Designing a nanobody against Clostridium nitroreductase: working notes on the interface

The most distinctive residue at this site is an aspartate on a helix of the target, an acidic group set among tyrosines with an arginine close by. Around it the surface is mixed: greasy leucine, isoleucine and valine side chains, a lysine and several glutamates. The target is nitroreductase from Clostridium, and the binder is a nanobody. All structures and outcomes here were computed from modelled interfaces; none was measured in the laboratory.

Target sequence: MAKEEYKRMKDKVEVVLKNYPYYLIALENPEKIEDDYKRIVNAINYVYERLDTTSKRIVDMLYYRDDWEARDIQKELMIDKNKFYDKKKKALDKFIIVLDNIC

Starting nanobody sequence: DVQLVESGGGLVNPGGSLRLSCAASGRTSSIYYMGWFRQAPGKEREFVVAIGSGGTSFDAVSLEGRFTISRDNAKNTVYLQINSLRPEDTAVYYCASIVRPRGGFLLRADYYDYWGQGTLVTVSS

This is the structural model for those sequences.
């Protein structure tokens, strides 16, 4: 995958991850049926369930506790820079694979 | 402001079925999602299934569809049907609710605002 195409897909997936709570709210609105939103939530849940504990915490801190910077996450989790970015990339790569078929 | 009471736990044989209930009281009109978690001895609490006030449900894929949630809005009660019980399903089952939509995954226990005391399910080996 070209570097520019990967960056574009990564940016798109990060937006989708940040919008997860919105998809849940939208699914509770019976006047709007968003079949894609249920598929997106299921896909996110599928990947998240299979992440190791450290990777789950990284994803939570990056996307759902929005004010965490990478350095603060590294300190909180007691992991070094190399491990942090390795786990982040591996987690995002899994989300990219699963969500590419939907988004 | 929301109280959750689980019932229906007990001892069951492998391959059996069990239905758990979770009755909600208090400010139940604010409930956005209700779900089930379980905790086996020595393990972290894990997500089983959740259902929204509009009826949409999500289950943990690792449980292979053996766990089904349903809701009776008139009674403010959710039910967990557990089929094809296995010894590894032995755990305390907790009902939980979300009343404040916010950032987080349904699978994270710390995004649930209110919790029941739990009901024990034991599957004989």
């Amino acid at each position: 995958m070209a570097k520019e195409e990967y960056k574009r897909m990564k940016d798109k997936v990060e937006v989708v991850l940040k919008n997860y709570p919105y998809y849940l709210i939208a699914l509770e609105n019976p006047e709007k049926i968003e079949d894609d939103y249920k598929r997106i939530v299921n896909a996110i849940n599928y990947v998240y369930e299979r992440l190791d504990t450290t990777s789950k915490r990284i994803v939570d801190m990056l996307y759902y506790r929005d004010d965490w910077e990478a350095r603060d996450i590294q300190k909180e989790l007691m992991i070094d820079k190399n491990k942090f970015y390795d786990k982040k990339k591996k987690a995002l790569d899994k989300f990219i694979i699963v969500l590419d078929n939907i988004c | 402001d929301v109280q959750l009471v689980e019932s229906g736990g007990g001892l069951v044989n492998p391959g059996g079925s069990l239905r758990l209930s979770c009755a909600a009281s208090g400010r139940t009109s604010s409930i956005y999602y209700m779900g089930w978690f379980r905790q086996a001895p020595g393990k972290e609490r894990e997500f089983v299934v959740a259902i929204g006030s509009g009826g949409t449900s999500f289950d943990a894929v690792s449980l292979e569809g053996r766990f089904t949630i349903s809701r009776d809005n008139a009674k403010n009660t959710v039910y967990l049907q557990i089929n094809s019980l296995r010894p590894e399903d032995t755990a305390v089952y907790y009902c939980a609710s979300i009343v404040r939509p916010r950032g987080g995954f349904l699978l994270r226990a710390d995004y649930y605002d209110y919790w029941g005391q739990g009901t024990l399910v034991t599957v004989s080996s």

Both chains are numbered sequentially as shown, not by an antibody scheme. The aspartate is target Asp60, with Tyr48, Tyr64 and Arg65 nearby. In the starting model, the binder's third CDR loop covered this region: its Phe105 sat among target Tyr20, Ile44, Tyr48, Val59 and Tyr64, while its Arg108 formed a salt bridge with Asp60. The first two CDR loops lay over target Leu24, Glu28, Lys38 and Val41. Framework residues Val61 and Ser62 reached target Glu49 through backbone hydrogen bonds. Each candidate below was compared with the working design, meaning the best found up to that point.

The first candidate carried two substitutions, Tyr33 to Phe in the first CDR and Phe58 to Leu in the second. Tyr33 had rested on target Leu24; Phe58 had covered Leu24, Lys38, Val41 and Asn42. Predicted affinity decreased, and the working design stayed as it was. Leu58 kept only Val41, while Phe33 lay against Glu28. The smaller leucine probably covered less of the apolar patch, though the pair cannot be separated here.

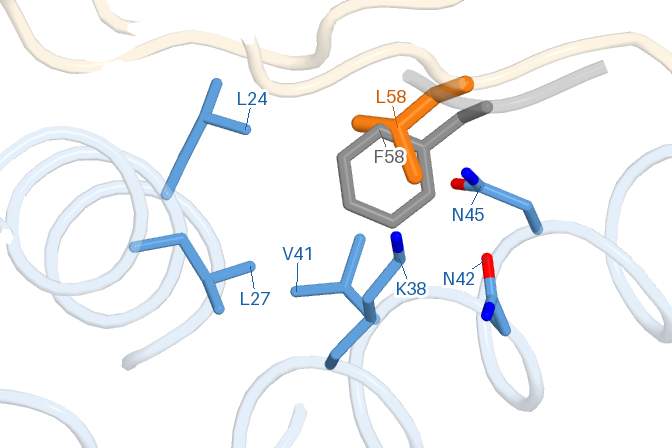
Phe58 to Leu, with the old side chain in gray, the new one in orange and target residues, including Leu24, Lys38, Val41 and Asn42, in blue. Each close-up shows one of several predicted models, with close polar atoms joined by dashes; the discussion ignores those that don't recur across predictions.

The next candidate combined Gly103 to Ser and Leu107 to Ser, both in the third CDR. Gly103 had only brushed target Pro21 and Tyr64, whereas Leu107 had sat against Asn45, Tyr48 and Glu49. It scored far below the working design, which was kept. The model gave no reliable placement for the variant, so its contacts cannot be read. Replacing an apolar leucine with a small polar serine may have contributed, but the share of each substitution is unknown.

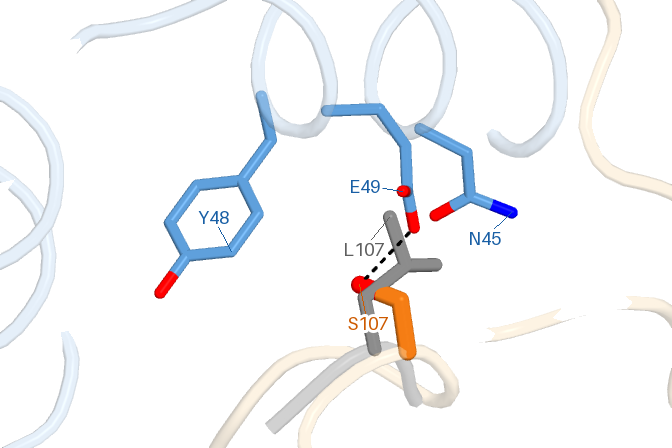
Leu107 to Ser, shown with target Asn45, Tyr48 and Glu49.

Phe58 to Ala and Phe105 to Asn were then tried together. Phe58 still covered target Leu24, Lys38, Val41 and Asn42, and Phe105 still sat among Tyr20, Ile44, Tyr48, Val59 and Tyr64. Predicted affinity decreased greatly, so neither substitution was carried forward. Again the variant had no trustworthy modelled position. Two large aromatic side chains had been removed at once, which plausibly cost much apolar contact, without showing which mattered more.

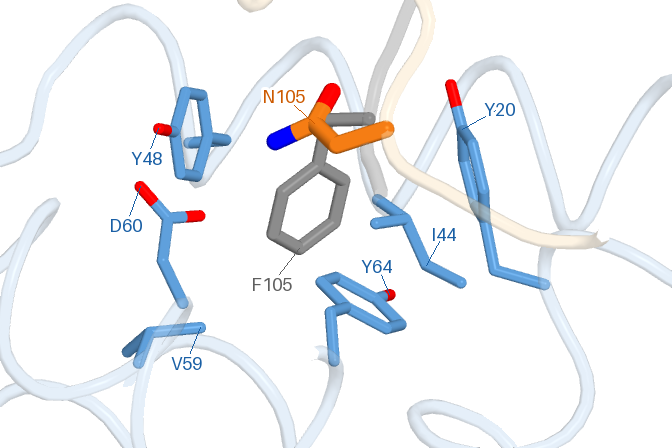
Phe105 to Asn, the variant laid onto the earlier design's pose, with target Tyr20, Ile44, Tyr48, Val59, Asp60 and Tyr64.

Another candidate changed Leu106 to Phe in the third CDR. The leucine had touched target Leu24, and its backbone had made a hydrogen bond to Tyr20. The candidate scored below the working design, which stood. Phe106 still touched Leu24, but the backbone bond to Tyr20 was gone, as was the contact between binder Tyr32 and target Ile25. The larger ring may not have fitted without disturbing the loop.

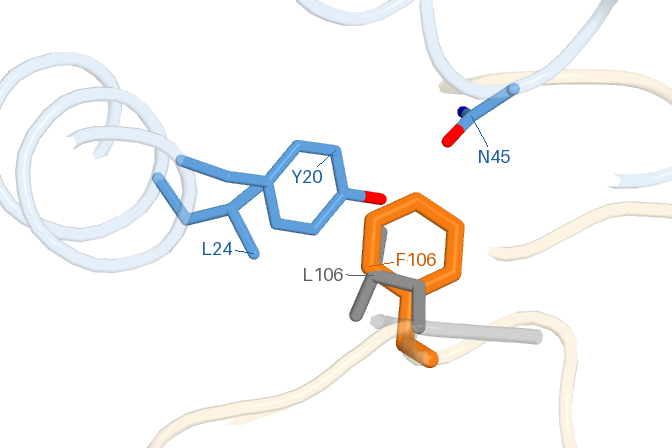
Leu106 to Phe, with target Tyr20, Leu24 and Asn45.

The same position was then changed from Leu106 to Lys, starting from the same contacts with target Leu24 and Tyr20. Here predicted affinity fell by a large margin, and leucine was retained. The lysine side chain made its own hydrogen bond to Tyr20 and still touched Leu24, but the backbone bond was lost. So were a hydrogen bond from binder Ser62 to Glu49 and the contact between Leu107 and Tyr48. A likely reason is the cost of placing a charged group where an apolar one had been.

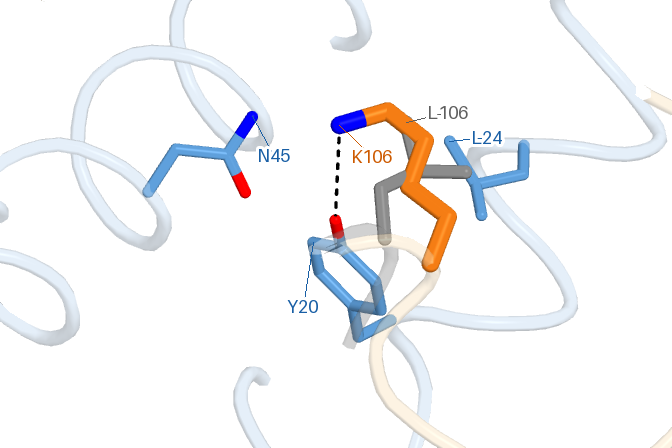
Leu106 to Lys, with target Tyr20, Leu24 and Asn45.

In the second CDR, Thr56 was replaced: Thr56 to Val. The threonine had rested against target Lys38. Predicted affinity increased, and the valine was carried into the working design. Val56 touched the same lysine, so the contact list alone does not explain the gain. Valine is less polar than threonine, and may suit the carbon chain of Lys38 better.

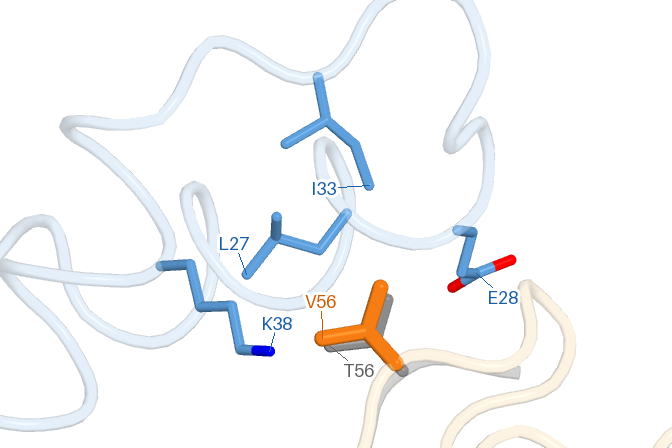
Thr56 to Val, with target Leu27, Glu28, Ile33 and Lys38.

The following candidate paired Gly54 to Glu in the second CDR with Arg108 to Leu in the third. Gly54 had lightly touched target Leu27, Glu28 and Pro30; Arg108 had lain against Tyr48 and Asp60, formed its salt bridge with Asp60 and sat close to the like-charged Arg65. The result was about level, and the working design was left unchanged. Glu54 now lay against Glu28 and Pro30, and Leu108 touched only Asp60. Losing the salt bridge might have been offset by changes elsewhere, but the pair does not show how.

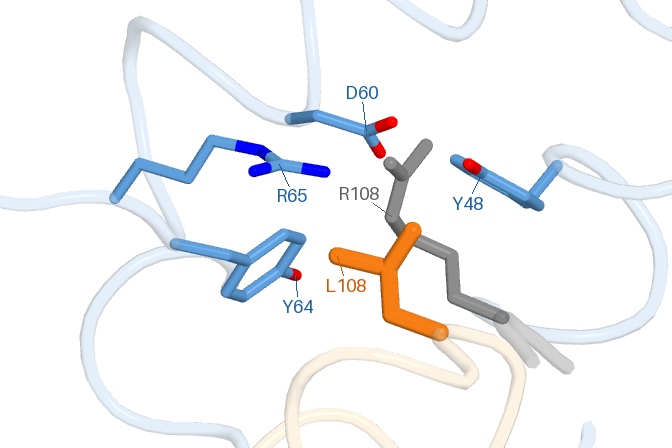
Arg108 to Leu, with target Tyr48, Asp60, Tyr64 and Arg65.

Tyr33 to Leu and Arg102 to Met came next, in the first and third CDRs. Tyr33 had touched target Leu24, and Arg102 had made only slight contact with Pro21. The candidate scored far below the working design and was dropped. Leu33 had no steady contact with the target, Met102 touched Pro21 as lightly as before, and binder Phe58 lost Lys38 and Asn42. Losing the aromatic side chain at 33 is a plausible contributor, though not an isolated one.

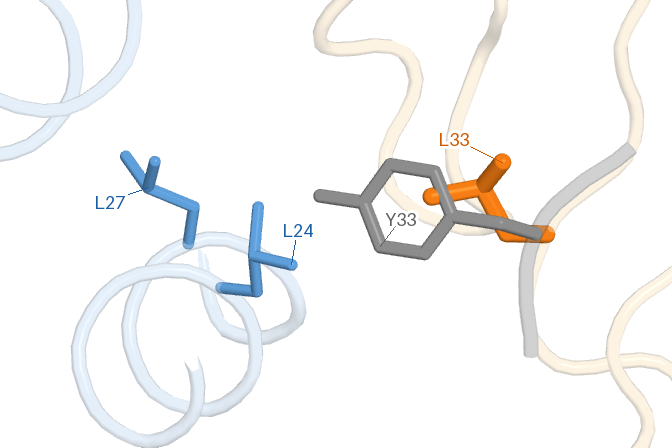
Tyr33 to Leu, with target Leu24 and Leu27.

One candidate enlarged the side chain beside the aspartate, Phe105 to Trp. The phenylalanine had contacted target Tyr20, Ile44, Tyr48, Val59 and Tyr64. Predicted affinity was essentially unchanged, so phenylalanine remained. Trp105 kept all those contacts, added Leu17 and made a hydrogen bond to Asp60. The contacts do not explain why these additions brought no gain.

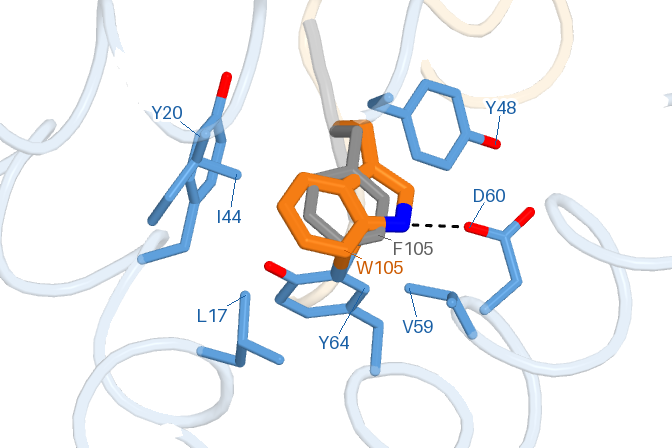
Phe105 to Trp, with target Leu17, Tyr20, Ile44, Tyr48, Val59, Asp60 and Tyr64.

Position 105 was also changed from Phe105 to Ile, replacing the same ring and its contacts with target Tyr20, Ile44, Tyr48, Val59 and Tyr64. This candidate scored above the working design and took its place. Ile105 kept Tyr20, Tyr48 and Tyr64 but lost Ile44 and Val59. The shorter contact list does not account for the improvement.

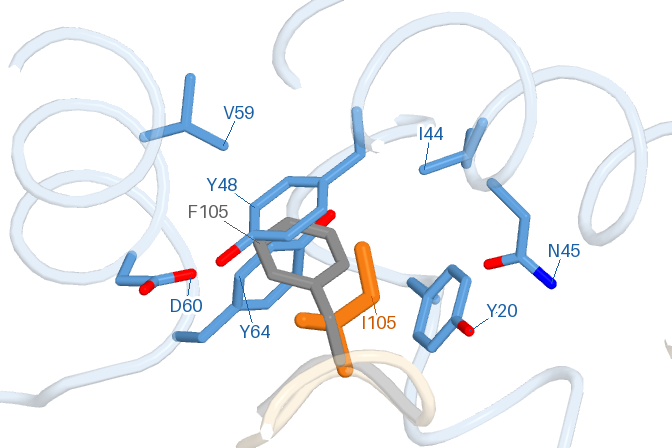
Phe105 to Ile, with target Tyr20, Ile44, Asn45, Tyr48, Val59, Asp60 and Tyr64.

Tyr33 to Gln and Leu106 to Ile were then combined. Tyr33 had touched target Leu24; Leu106 had touched Leu24 too, with its backbone bonded to Tyr20. Predicted affinity stayed about the same, and the working design was kept. Gln33 had no steady contact, while Ile106 preserved both the Leu24 contact and the backbone bond. Isoleucine's similar size and apolar character may explain why that part of the interface held.

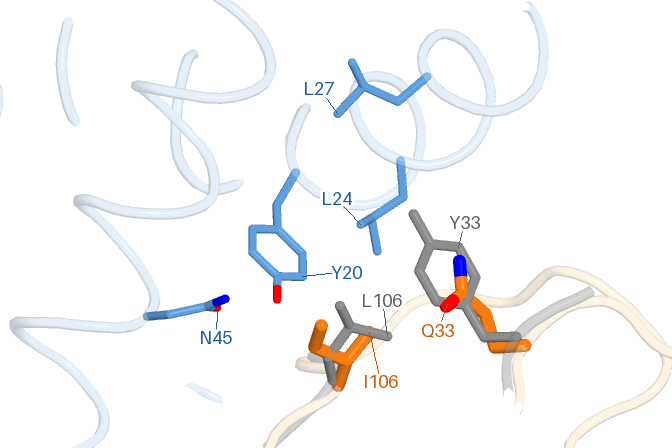
Leu106 to Ile and Tyr33 to Gln, with target Tyr20, Leu24, Leu27 and Asn45.

Two substitutions in the third CDR, Arg108 to Asn and Asp110 to Glu, formed the next candidate. Arg108 had lain against target Tyr48 and Asp60 and bridged to Asp60; Asp110 had been only marginally in contact with Arg65. Predicted affinity increased, and both substitutions entered the working design. Asn108 made a hydrogen bond to Asp60, and Glu110 formed a salt bridge with Arg65. The opposite charges of Glu110 and Arg65 offer a reasonable explanation, but the gain belongs to the pair.

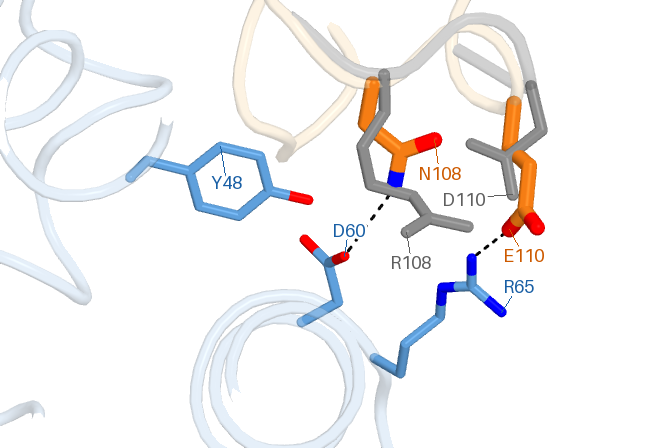
Arg108 to Asn and Asp110 to Glu, with target Tyr48, Asp60 and Arg65.

Phe58 was revisited alone, as Phe58 to Met. In the current model the phenylalanine covered target Leu27, Lys38, Val41 and Asn42. The candidate scored below the working design, and phenylalanine stayed. Met58 touched Leu24 and Val41 but lost Leu27, Lys38 and Asn42, while binder Tyr33 lost Leu24. The non-aromatic side chain probably could not replace the ring's broad coverage.

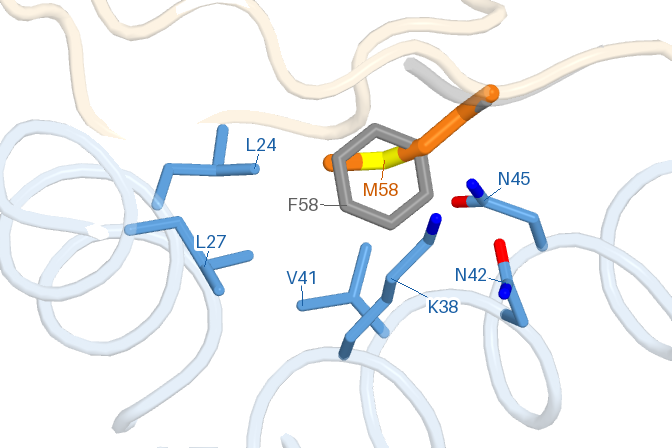
Phe58 to Met, with target Leu24, Leu27, Lys38, Val41, Asn42 and Asn45.

Phe58 to Leu was also tested by itself, against the same four target contacts. Predicted affinity decreased, leaving the working design in place. Leu58 held Lys38 and Val41 but not Leu27 or Asn42. Its smaller side chain likely covered too little of the patch.

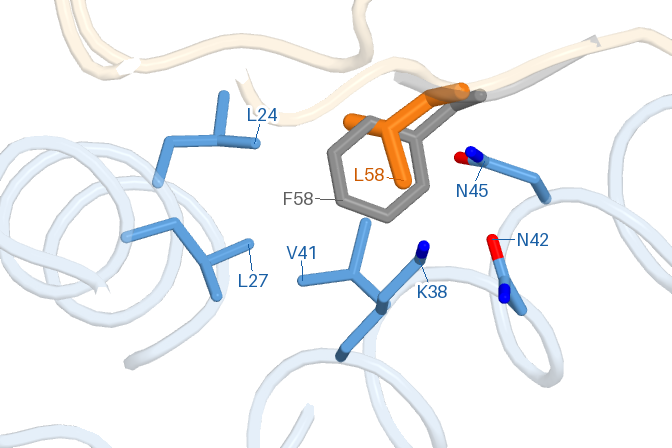
Phe58 to Leu, with target Leu24, Leu27, Lys38, Val41, Asn42 and Asn45.

A further candidate joined Ser53 to Pro in the second CDR with Ile105 to Tyr in the third. Ser53 had made a hydrogen bond to target Glu28; Ile105 had touched Tyr20, Tyr48 and Tyr64. It scored below the working design, which was retained. Pro53 still touched Glu28 but lost the hydrogen bond, which a proline side chain cannot make. Tyr105 gained several contacts, including Ile44, Val59 and Asp60, and bonded to the backbone of Leu17. More contact at 105 therefore did not rescue the pair.

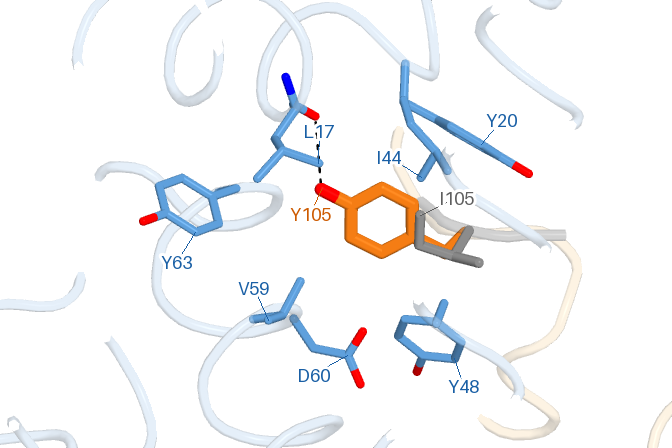
Ile105 to Tyr, with target Leu17, Tyr20, Ile44, Tyr48, Val59, Asp60 and Tyr63.

Phe58 to Met returned alongside Ile105 to Leu. Phe58 had covered target Leu27, Lys38, Val41 and Asn42, and Ile105 had touched Tyr20, Tyr48 and Tyr64. Predicted affinity decreased greatly, and both original residues were kept. Met58 again held only Leu24 and Val41, which fits the idea that this patch wants an aromatic ring. Leu105 touched the same three tyrosines as isoleucine, so the contacts do not explain the size of the drop.

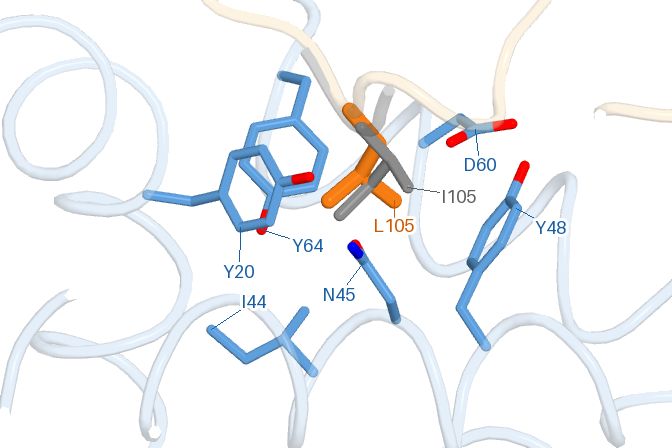
Ile105 to Leu, with target Tyr20, Ile44, Asn45, Tyr48, Asp60 and Tyr64.

Arg102 to Met and Gly103 to Asn were tried together in the third CDR. Arg102 had only grazed target Pro21, and Gly103 had grazed Pro21 and Tyr64. The outcome was about even, so the working design did not change. Met102 touched Leu24, and Asn103 lay against Tyr64 and bonded to its backbone. Against this, binder Tyr33 and Leu106 both lost Leu24, so the gains may have been cancelled by losses nearby.

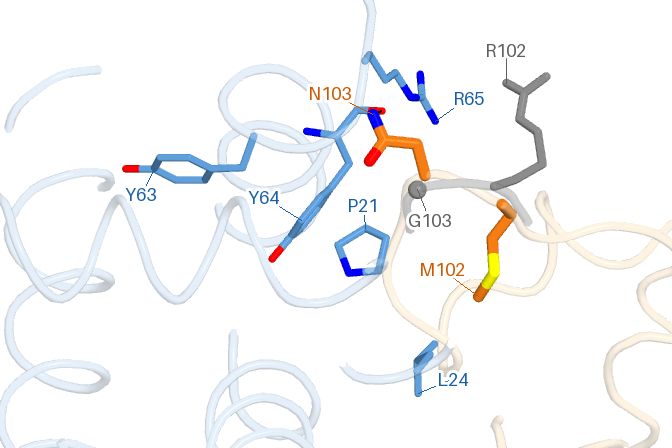
Gly103 to Asn and Arg102 to Met, with target Pro21, Leu24, Tyr63, Tyr64 and Arg65.

The best design overall carried Thr56 to Val, Phe105 to Ile, Arg108 to Asn and Asp110 to Glu, and its predicted affinity was far above that of the starting nanobody.

Final nanobody sequence: DVQLVESGGGLVNPGGSLRLSCAASGRTSSIYYMGWFRQAPGKEREFVVAIGSGGVSFDAVSLEGRFTISRDNAKNTVYLQINSLRPEDTAVYYCASIVRPRGGILLNAEYYDYWGQGTLVTVSS

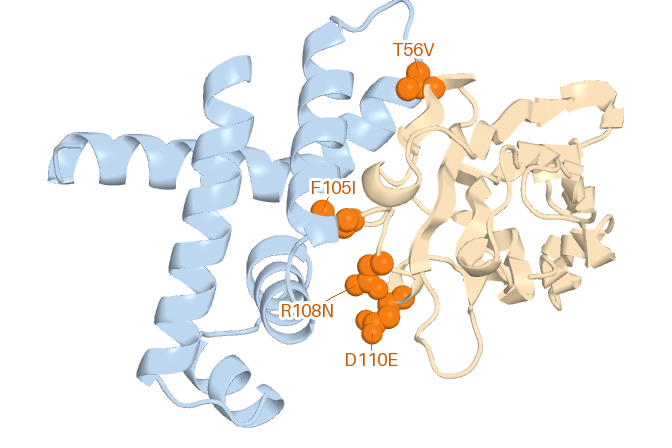
The whole final complex, target in pale blue and binder in pale orange, with the side chains that differ from the start as orange spheres.

Taken together, the predictions favor an aromatic Phe58 over target Leu27, Lys38, Val41 and Asn42; leucine and methionine each scored lower there when tested alone. At 56 they favor valine beside Lys38. At 106 they favor an apolar side chain of leucine's size that keeps the backbone bond to Tyr20, and they warn against phenylalanine and especially lysine. At 105, isoleucine among Tyr20, Tyr48 and Tyr64 was preferred to phenylalanine, with tryptophan no better than phenylalanine; tyrosine and leucine appeared only in losing pairs, so their own effects remain open. Near the aspartate, Asn108 with Glu110 is favored as a pair, matching polar to acidic at Asp60 and acidic to basic at Arg65. Leu107, against Asn45, Tyr48 and Glu49, is best kept apolar, though its serine variant was never isolated. Tyr33 and Ser53 are sensible to keep, with similar doubt, and Val61 and Ser62 went untested while contacting Tyr46 and Glu49. The broader caution is that adding contacts did not reliably raise predicted affinity: the fit and character of each side chain deserve as much attention as the number of residues it reaches.